# Fitting a minibinder to an aromatic patch on a bacterial nucleotidyltransferase domain

Tryptophan and tyrosine rings offer broad surfaces for packing, but nearby charges are costly to bury without a partner. A binder faces both at this site on a bacterial nucleotidyltransferase domain-containing protein. Every structure and binding outcome described here came from computation, not experiment.

Target sequence: MSDQLQTTPENQPDYSSYIAGWKRRQQREKAEIEKRRSQARQIAMQATEILKQHGATKVILFGSVLDHTFKLDSDLDLAVEMPSAAWWEWYLKLGEVLQFPIDLVNLGKIKQGFREIILEFGEVIYEDEKWFSGIANAH

Starting 72-residue minibinder: QRISAAEIFAKFDELLEELEDDPKGRRAVRKLRRAYIIQPFDFEYLVEAVEALAKNFDSPAVKEFLAELEEQ

Folding the sequences together gives this model.
Amino acid sequence: MSDQLQTTPENQPDYSSYIAGWKRRQQREKAEIEKRRSQARQIAMQATEILKQHGATKVILFGSVLDHTFKLDSDLDLAVEMPSAAWWEWYLKLGEVLQFPIDLVNLGKIKQGFREIILEFGEVIYEDEKWFSGIANAH
Amino acid sequence: QRISAAEIFAKFDELLEELEDDPKGRRAVRKLRRAYIIQPFDFEYLVEAVEALAKNFDSPAVKEFLAELEEQ
Repeated sequence: MSDQLQTTPENQPDYSSYIAGWKRRQQREKAEIEKRRSQARQIAMQATEILKQHGATKVILFGSVLDHTFKLDSDLDLAVEMPSAAWWEWYLKLGEVLQFPIDLVNLGKIKQGFREIILEFGEVIYEDEKWFSGIANAH
Repeated sequence: QRISAAEIFAKFDELLEELEDDPKGRRAVRKLRRAYIIQPFDFEYLVEAVEALAKNFDSPAVKEFLAELEEQ
């Protein structure tokens, strides 16, 4: 009896092998996207430390990094409460400093509807306790 | 009357042409343009943006734009 009776020779062209190749490529692409998402989250924490040093009181992660639309060329979307002059400086240079494309949104300057969407669906990664400080001064 | 939205976009395009040899400057102008598309600025916020651009890039074109805004 010979194993040559099997119908699956090494180089047999069939659609199953082609479909398997497509699926492996898709899985590698998803893995690369997830690696980039993890990198983007690490960059977001580094960005937050810089922004805190320049007056940020809230930093929110939002946009495609949180869902299935994130791609290898997607920006990291961050929204921030901070003084506008400091915001402009870091809006222009944060991505260069961190070597990652960052879209930094000024929460105090966007339309109320967009702000509400970010506040409802975004992931708060930093917020100070300014309400606690306000209570302490209320006497 | 102060600069219109159409004039602001035309100025961004003009700056991009004048900054042909300055990749950092072009990238900064594109970032301002993107910010304006997302949420158009009032005039004072636009002046702040162009001031930050002028502070971060030594560009005669940007300084001229700032000067034009400050005359309004």

The site comprised a target helix bearing Trp87, Trp88, Tyr91 and Leu92, a strand including Asp103 and Asn106, and a loop including Lys109 to Lys111. The binder approached with its second and third helices and the loop between them. Each variant was built on and compared with the reference, the best design so far. Below, positions up to 72 belong to the binder and higher ones to the target.

## 1. Arg27Pro, Ala28Ser, Arg34Lys and Ala35Ser

In the second helix, Arg27 and Arg34 formed salt bridges with target Glu96 and Asp103, Ala28 grazed Leu92, and Ala35 packed against Tyr91. Predicted binding was reduced, and no reliable complex emerged. Proline lacks the backbone NH that a helix uses, making it a plausible but unisolated cause.

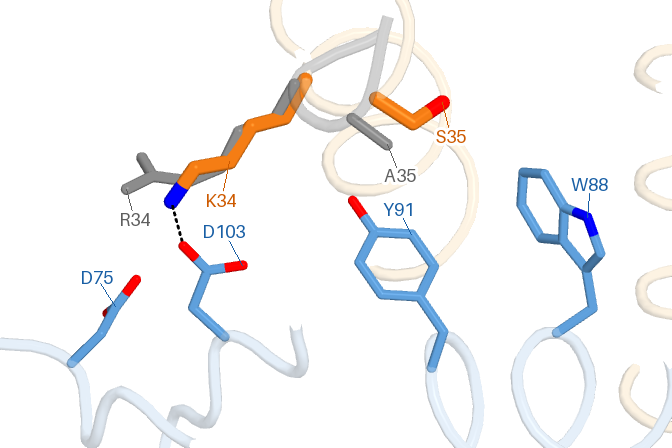
Arg34Lys and Ala35Ser near Tyr91 and Asp103, with old side chains gray, new ones orange and target residues blue. Throughout, dashed lines are the polar contacts of just the one model drawn; some don't hold up in repeat predictions, and the text doesn't count them.

## 2. Tyr45Phe and Ala52Gly

In the third helix, Tyr45 lay against target Ser84, Trp87, Trp88 and Lys109 and hydrogen-bonded to Asn106, while Ala52 touched Trp88. The pair was computed to be unfavorable, leaving the binder's placement uncertain. Losing either the hydroxyl or the methyl group could have mattered.

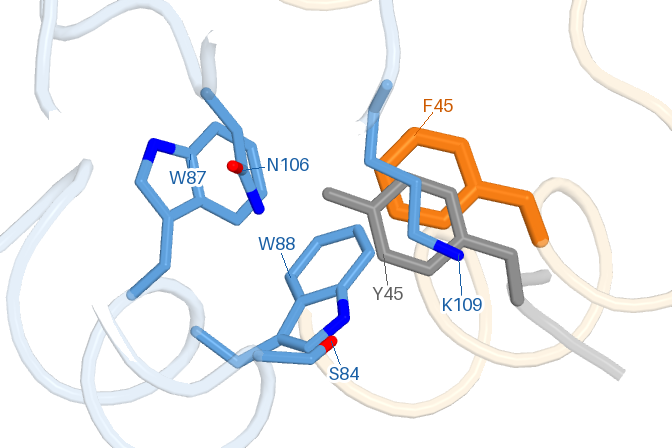
Tyr45Phe beside target Trp87, Trp88 and Asn106.

## 3. Arg34Leu and Tyr45Trp

These changes replaced the partners of target Asp103 and Asn106. Predicted binding was essentially unchanged. Leu34 made no lasting contact, Trp45 kept the tyrosine's packing without its hydrogen bond, and Glu48 gained a hydrogen bond to target Ser84. Both lost interactions appeared dispensable, although the new bond may have compensated.

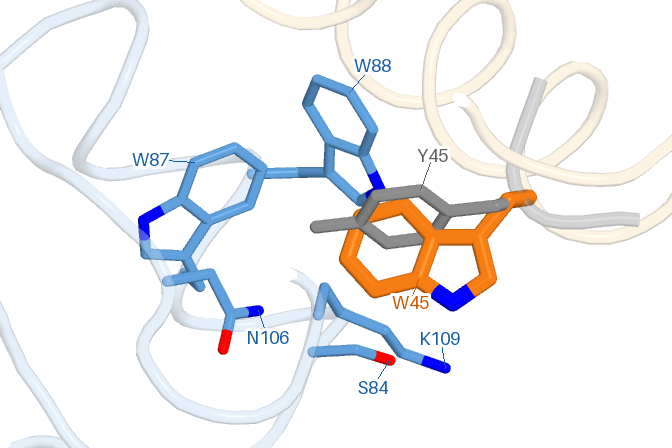
Tyr45Trp among target Ser84, Trp87, Trp88 and Lys109.

## 4. Lys31Leu, Leu32Tyr, Arg34Gly and Glu48Gln

Lys31 packed against target Tyr91 and Leu92 and hydrogen-bonded with Tyr91 and the Ile102 backbone. Leu32 touched Trp88, Arg34 paired with Asp103, and Glu48 brushed Ser84 and Trp88. The combination reduced predicted binding and gave no dependable arrangement. Tyrosine may have crowded Trp88, or glycine loosened the helix.

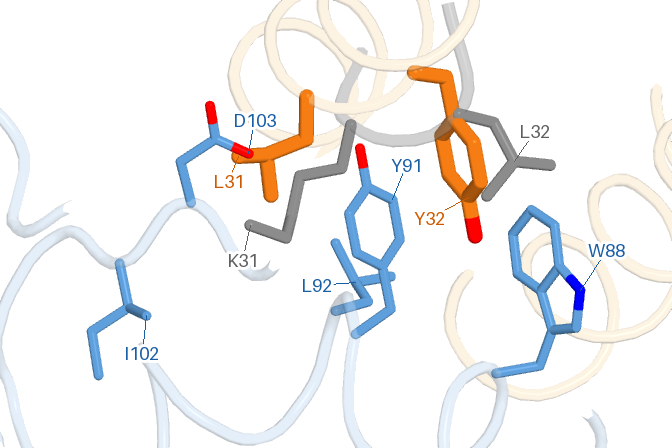
Lys31Leu and Leu32Tyr near target Trp88, Tyr91 and Leu92.

## 5. Gln39Met and Ala52Gln

Gln39, in the binder's loop, rested against target Ile110 and Lys111 and hydrogen-bonded to the Lys111 backbone. Ala52 met Trp88. This variant was computed to be unfavorable and could not be placed with confidence. Methionine could not reproduce the amide's bond, and glutamine was perhaps too long and polar beside Trp88.

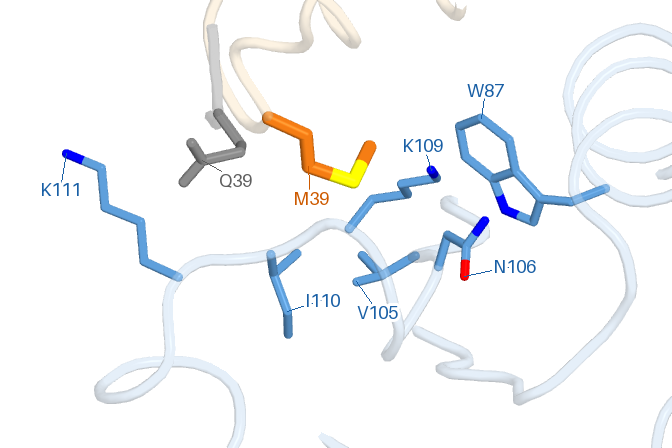
Gln39Met near target Ile110 and Lys111.

## 6. Lys31Asp and Phe41Leu

Lys31 lay across target Tyr91 and Leu92, and the loop residue Phe41 touched Trp88. Predicted binding fell, with no convincing complex. Short, charged aspartate probably substituted poorly for lysine's long hydrocarbon stem, though losing the phenyl ring may also have hurt.

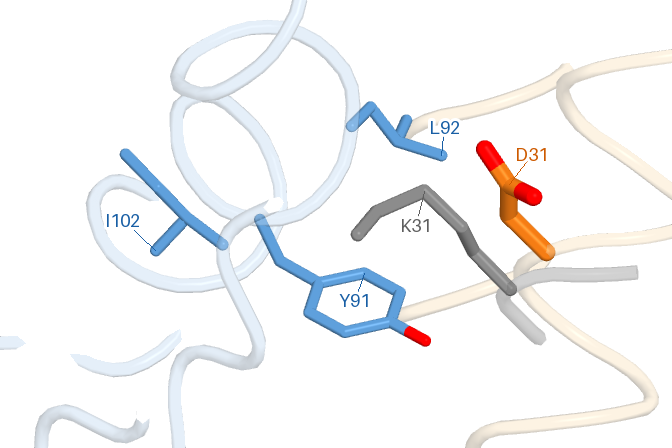
Lys31Asp beside target Tyr91, Leu92 and Ile102.

## 7. Arg34Ala and Lys55Gly

Arg34 and, in the third helix, Lys55 formed salt bridges with target Asp103 and Glu89. Removing both left predicted binding about the same. Ala34 only skimmed Tyr91, and Gly55 had no persistent partner. Exposed ion pairs compete with water, which may explain their small apparent contribution.

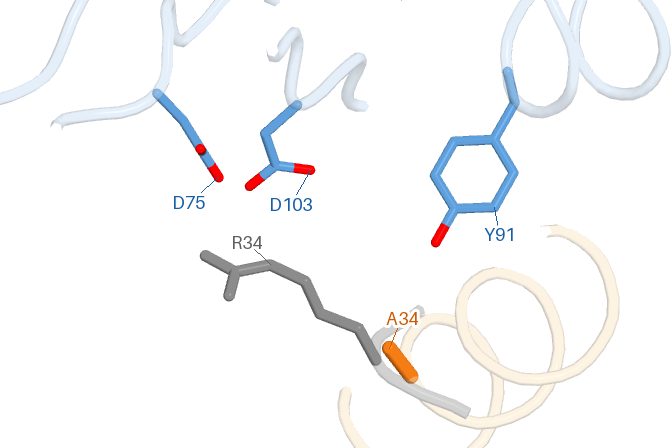
Arg34Ala near target Tyr91 and Asp103.

## 8. Tyr45Phe and Asn56Gly

Tyr45 again lost the hydroxyl that reached target Asn106, this time alongside a change to Asn56, which lightly touched Glu89, Leu92 and Lys93. The result was computed to be neutral. Phe45 retained the packing and made a backbone hydrogen bond to Trp88, Glu48 bonded to Ser84, and Gly56 lost contact. This tolerance suggested that Ala52Gly was the likelier liability in variant 2.

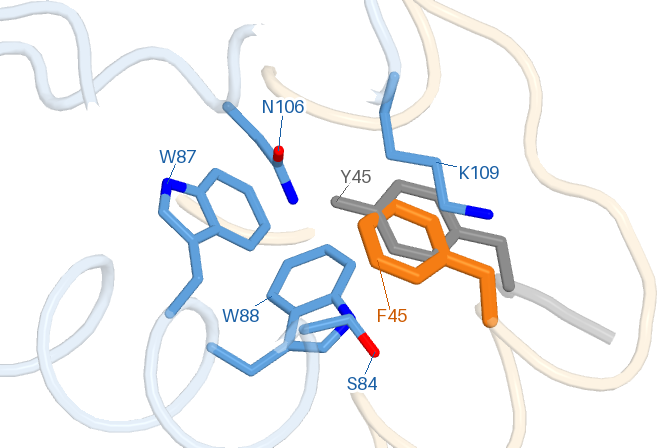
Tyr45Phe against target Ser84, Trp87, Trp88 and Lys109.

## 9. Arg34Met and Glu48Asn

Arg34 paired with target Asp103, whereas Glu48 only grazed Ser84 and Trp88. Predicted binding was reduced, and the docking became unreliable. Since position 34 had tolerated leucine and alanine, suspicion fell on the shorter, uncharged Asn48, though the reference's faint contacts there offered little explanation.

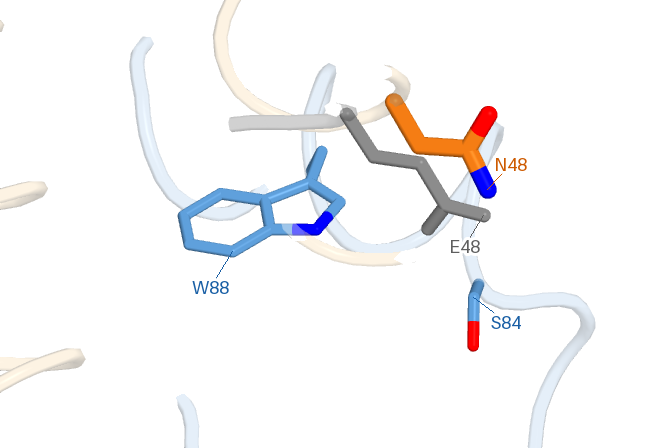
Glu48Asn near target Ser84 and Trp88.

## 10. Leu32Val and Lys55Arg

Leu32 packed against target Trp88, and Lys55 paired with Glu89. Predicted binding improved greatly, and this variant became the reference. Val32 and Arg55 kept the same partners, Asn56 gained a hydrogen bond to Glu89, and Arg27 lost its bridge to Glu96. The smaller valine may have let the helices settle differently, but these contacts did not explain so large a gain.

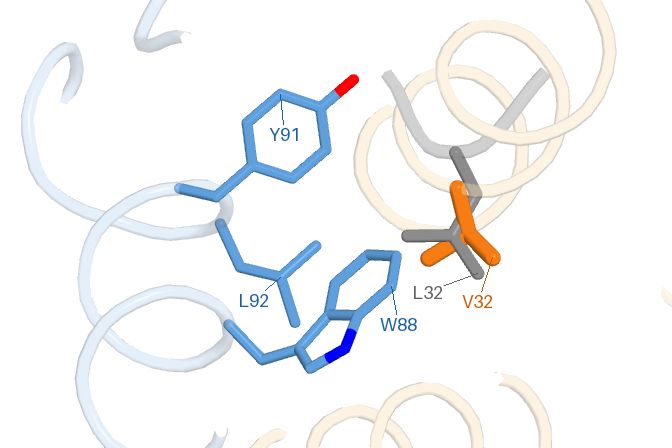
Leu32Val beside target Trp88, Tyr91 and Leu92.

## 11. Lys31Ile and Arg34Lys

Lys31 still covered target Tyr91 and Leu92, and Arg34 still met Asp103. The changes were computed to be strongly unfavorable, yielding no trustworthy complex. Because lysine preserved the charge at 34, isoleucine's branched shape at 31 seemed the likelier problem.

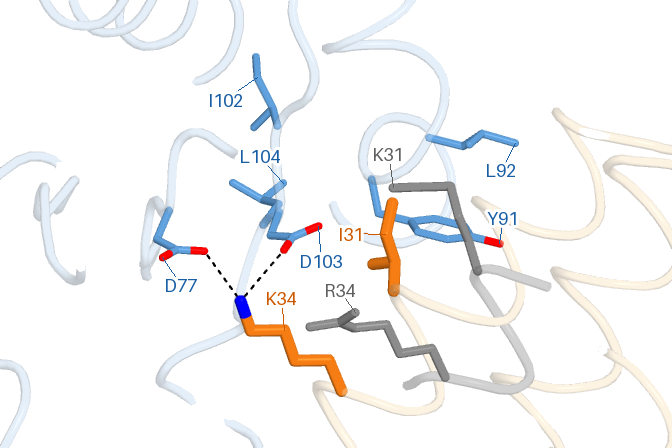
Lys31Ile and Arg34Lys near target Tyr91, Leu92 and Asp103.

## 12. Lys31Arg and Leu53Tyr

Lys31 and the third helix's Leu53 both packed against target Leu92, with Lys31 also engaging Tyr91. Predicted binding dropped sharply, and no placement was convincing. Two bulkier groups may have overcrowded Leu92; keeping a positive charge at 31 was not enough.

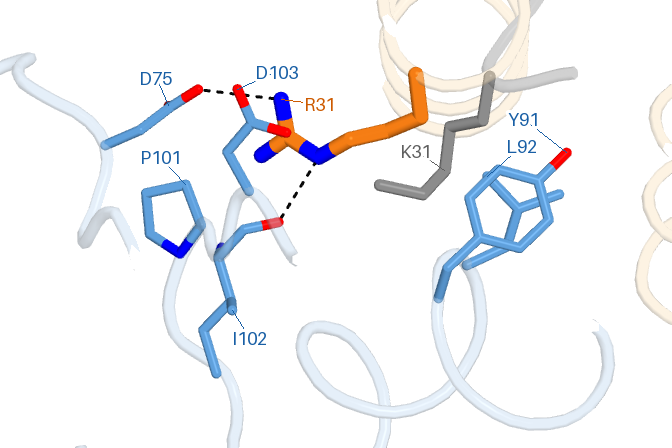
Lys31Arg near target Tyr91, Leu92 and Ile102.

## 13. Lys31Met, Gln39Tyr, Tyr45Asn and Ala49Gly

Lys31 lay on target Tyr91 and Leu92, Gln39 now touched only Lys111, Tyr45 spanned Ser84, Trp87, Trp88, Asn106 and Lys109, and Ala49 met Trp88. Together the changes were computed to be favorable, and all were carried forward.

Met31 preserved the packing and its own backbone's hydrogen bond to Tyr91. Tyr39 packed against Trp87, Asn106, Lys109 and Ile110 and hydrogen-bonded to the Asn106 backbone. Asn45 packed against and hydrogen-bonded with Trp88 and Lys109. Gly49 scarcely reached Trp88, but Glu48 now packed there and bonded to Ser84, while Leu53 drew away from Leu92.

Shrinking residue 45 plausibly made room for the new ring at 39. Methionine, unbranched and flexible like lysine, may have fitted where leucine, isoleucine, aspartate and arginine seemingly had not. No single change could be credited.

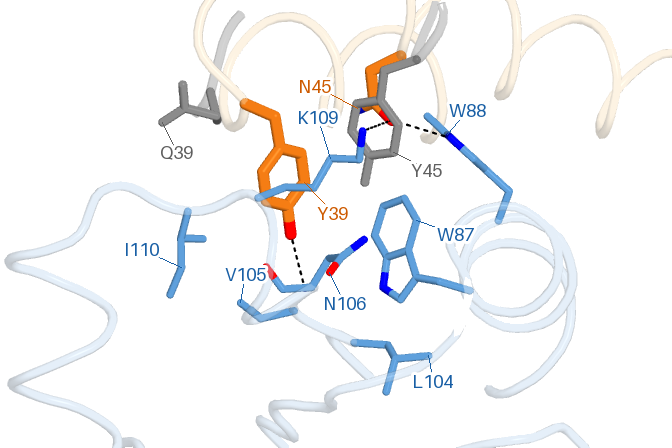
Tyr45Asn and Gln39Tyr near target Trp87, Trp88, Asn106 and Lys109.

## 14. Lys24Asn, Glu48Gly, Leu53Gln and Arg55His

Lys24 and Arg55 formed salt bridges with target Glu96 and Glu89, Glu48 engaged Ser84 and Trp88, and Leu53 brushed Leu92. Predicted binding was greatly reduced, with no reliable complex. Glycine removed Glu48's side chain and may have weakened the helix, but the other changes clouded the interpretation.

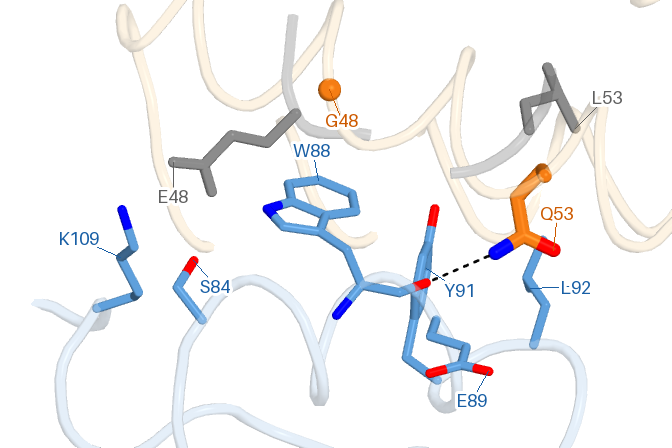
Glu48Gly and Leu53Gln near target Ser84, Trp88 and Leu92.

## 15. Gly25Leu and Ala52Val

Gly25, in the second helix, had no regular target contact, and Ala52 only skimmed Trp88, Glu89 and Leu92. Predicted binding improved, making this the reference. Val52 packed against those same residues, and Glu48 added packing on Ser84 and a hydrogen bond to the Ala85 backbone. Valine probably filled a small space that suited neither glycine nor glutamine. Leu25 stayed off the interface but may have steadied its helix.

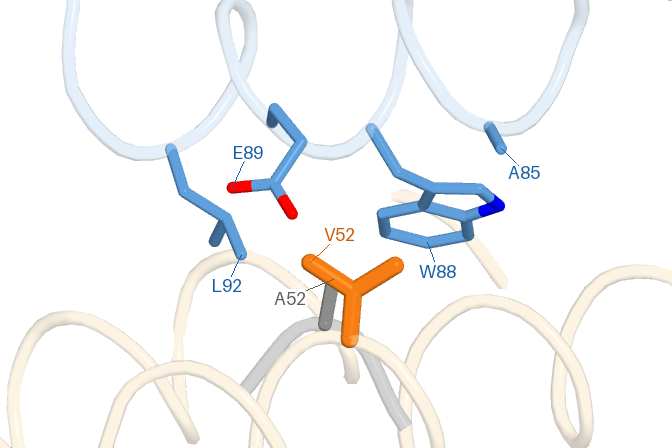
Ala52Val against target Trp88, Glu89 and Leu92.

## 16. Tyr39Arg and Glu48Pro

Tyr39 nestled among target Trp87, Asn106, Lys109 and Ile110, while Glu48 engaged Ser84, Ala85 and Trp88. The pair was computed to be highly unfavorable, and the binder's position became uncertain. Arginine may have been repelled by Lys109, and proline probably disturbed the third helix.

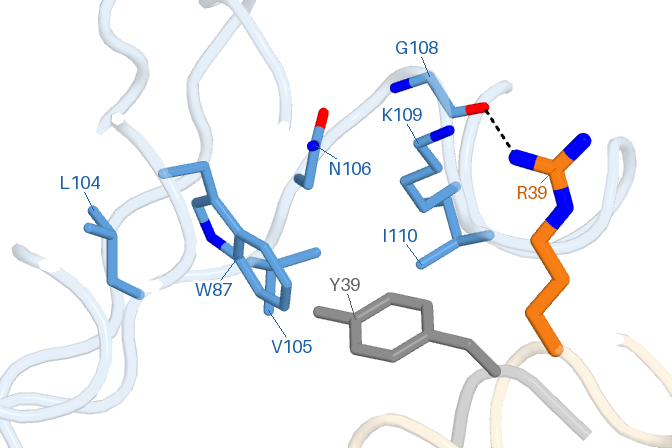
Tyr39Arg near target Trp87, Asn106, Lys109 and Ile110.

## 17. Arg27Lys and Asn56Leu

Arg27 no longer held a target partner, and Asn56 hydrogen-bonded to Glu89. Predicted binding was improved, and both changes were kept. Lys27 remained unengaged, Leu56 packed against Glu89, Leu92 and Lys93, and Val32 also reached Leu92. Leucine likely benefited from the hydrocarbon stems of the charged residues as well as from Leu92.

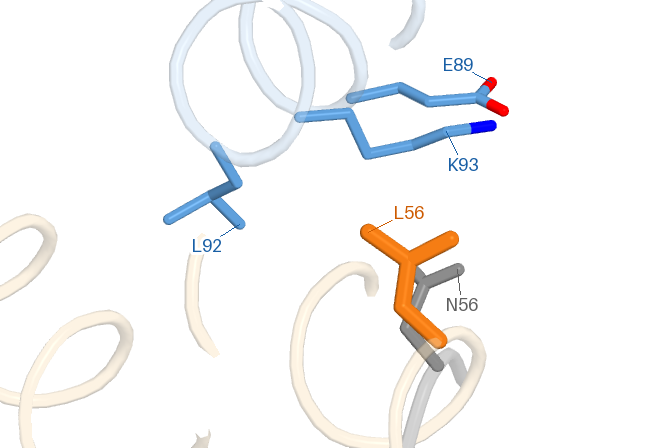
Asn56Leu against target Glu89, Leu92 and Lys93.

## What this target wants

Variant 17 was the best design, with a confidently modelled interface and much better predicted binding than the start. It combined the changes from variants 10, 13, 15 and 17.

Final sequence: QRISAAEIFAKFDELLEELEDDPKLRKAVRMVRRAYIIYPFDFENLVEGVEVLARLFDSPAVKEFLAELEEQ

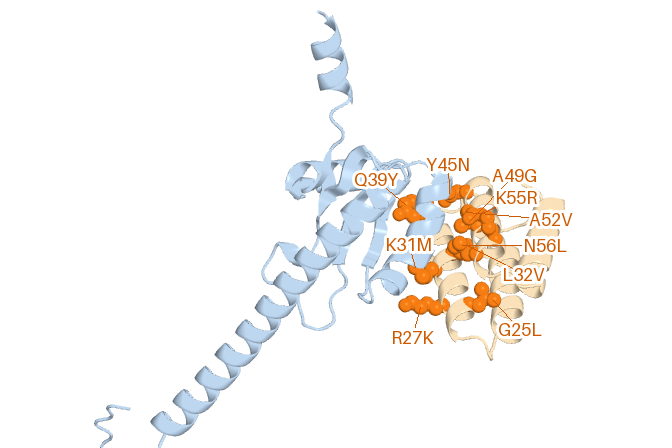
The final complex, with the target pale blue, the binder pale orange and side chains that differ from the start as orange spheres.

The predictions favored close nonpolar packing over target Trp88, Tyr91 and Leu92: flexible methionine at binder position 31, compact valines at 32 and 52, alanine at 35 and leucine at 56. Toward Trp87 and the target loop, they favored tyrosine at 39 paired with a small, polar asparagine at 45. They also favored keeping Glu48 by Ser84 and Ala85, since every variant replacing it fared worse.

Salt bridges appeared secondary: Arg34 remained paired with Asp103, but could be lost with little predicted cost. The predictions argued against helix prolines, branched or bulkier residues at 31, arginine at 39, and glycine or glutamine at 52. Because every variant combined changes, these preferences remain inferences about individual positions.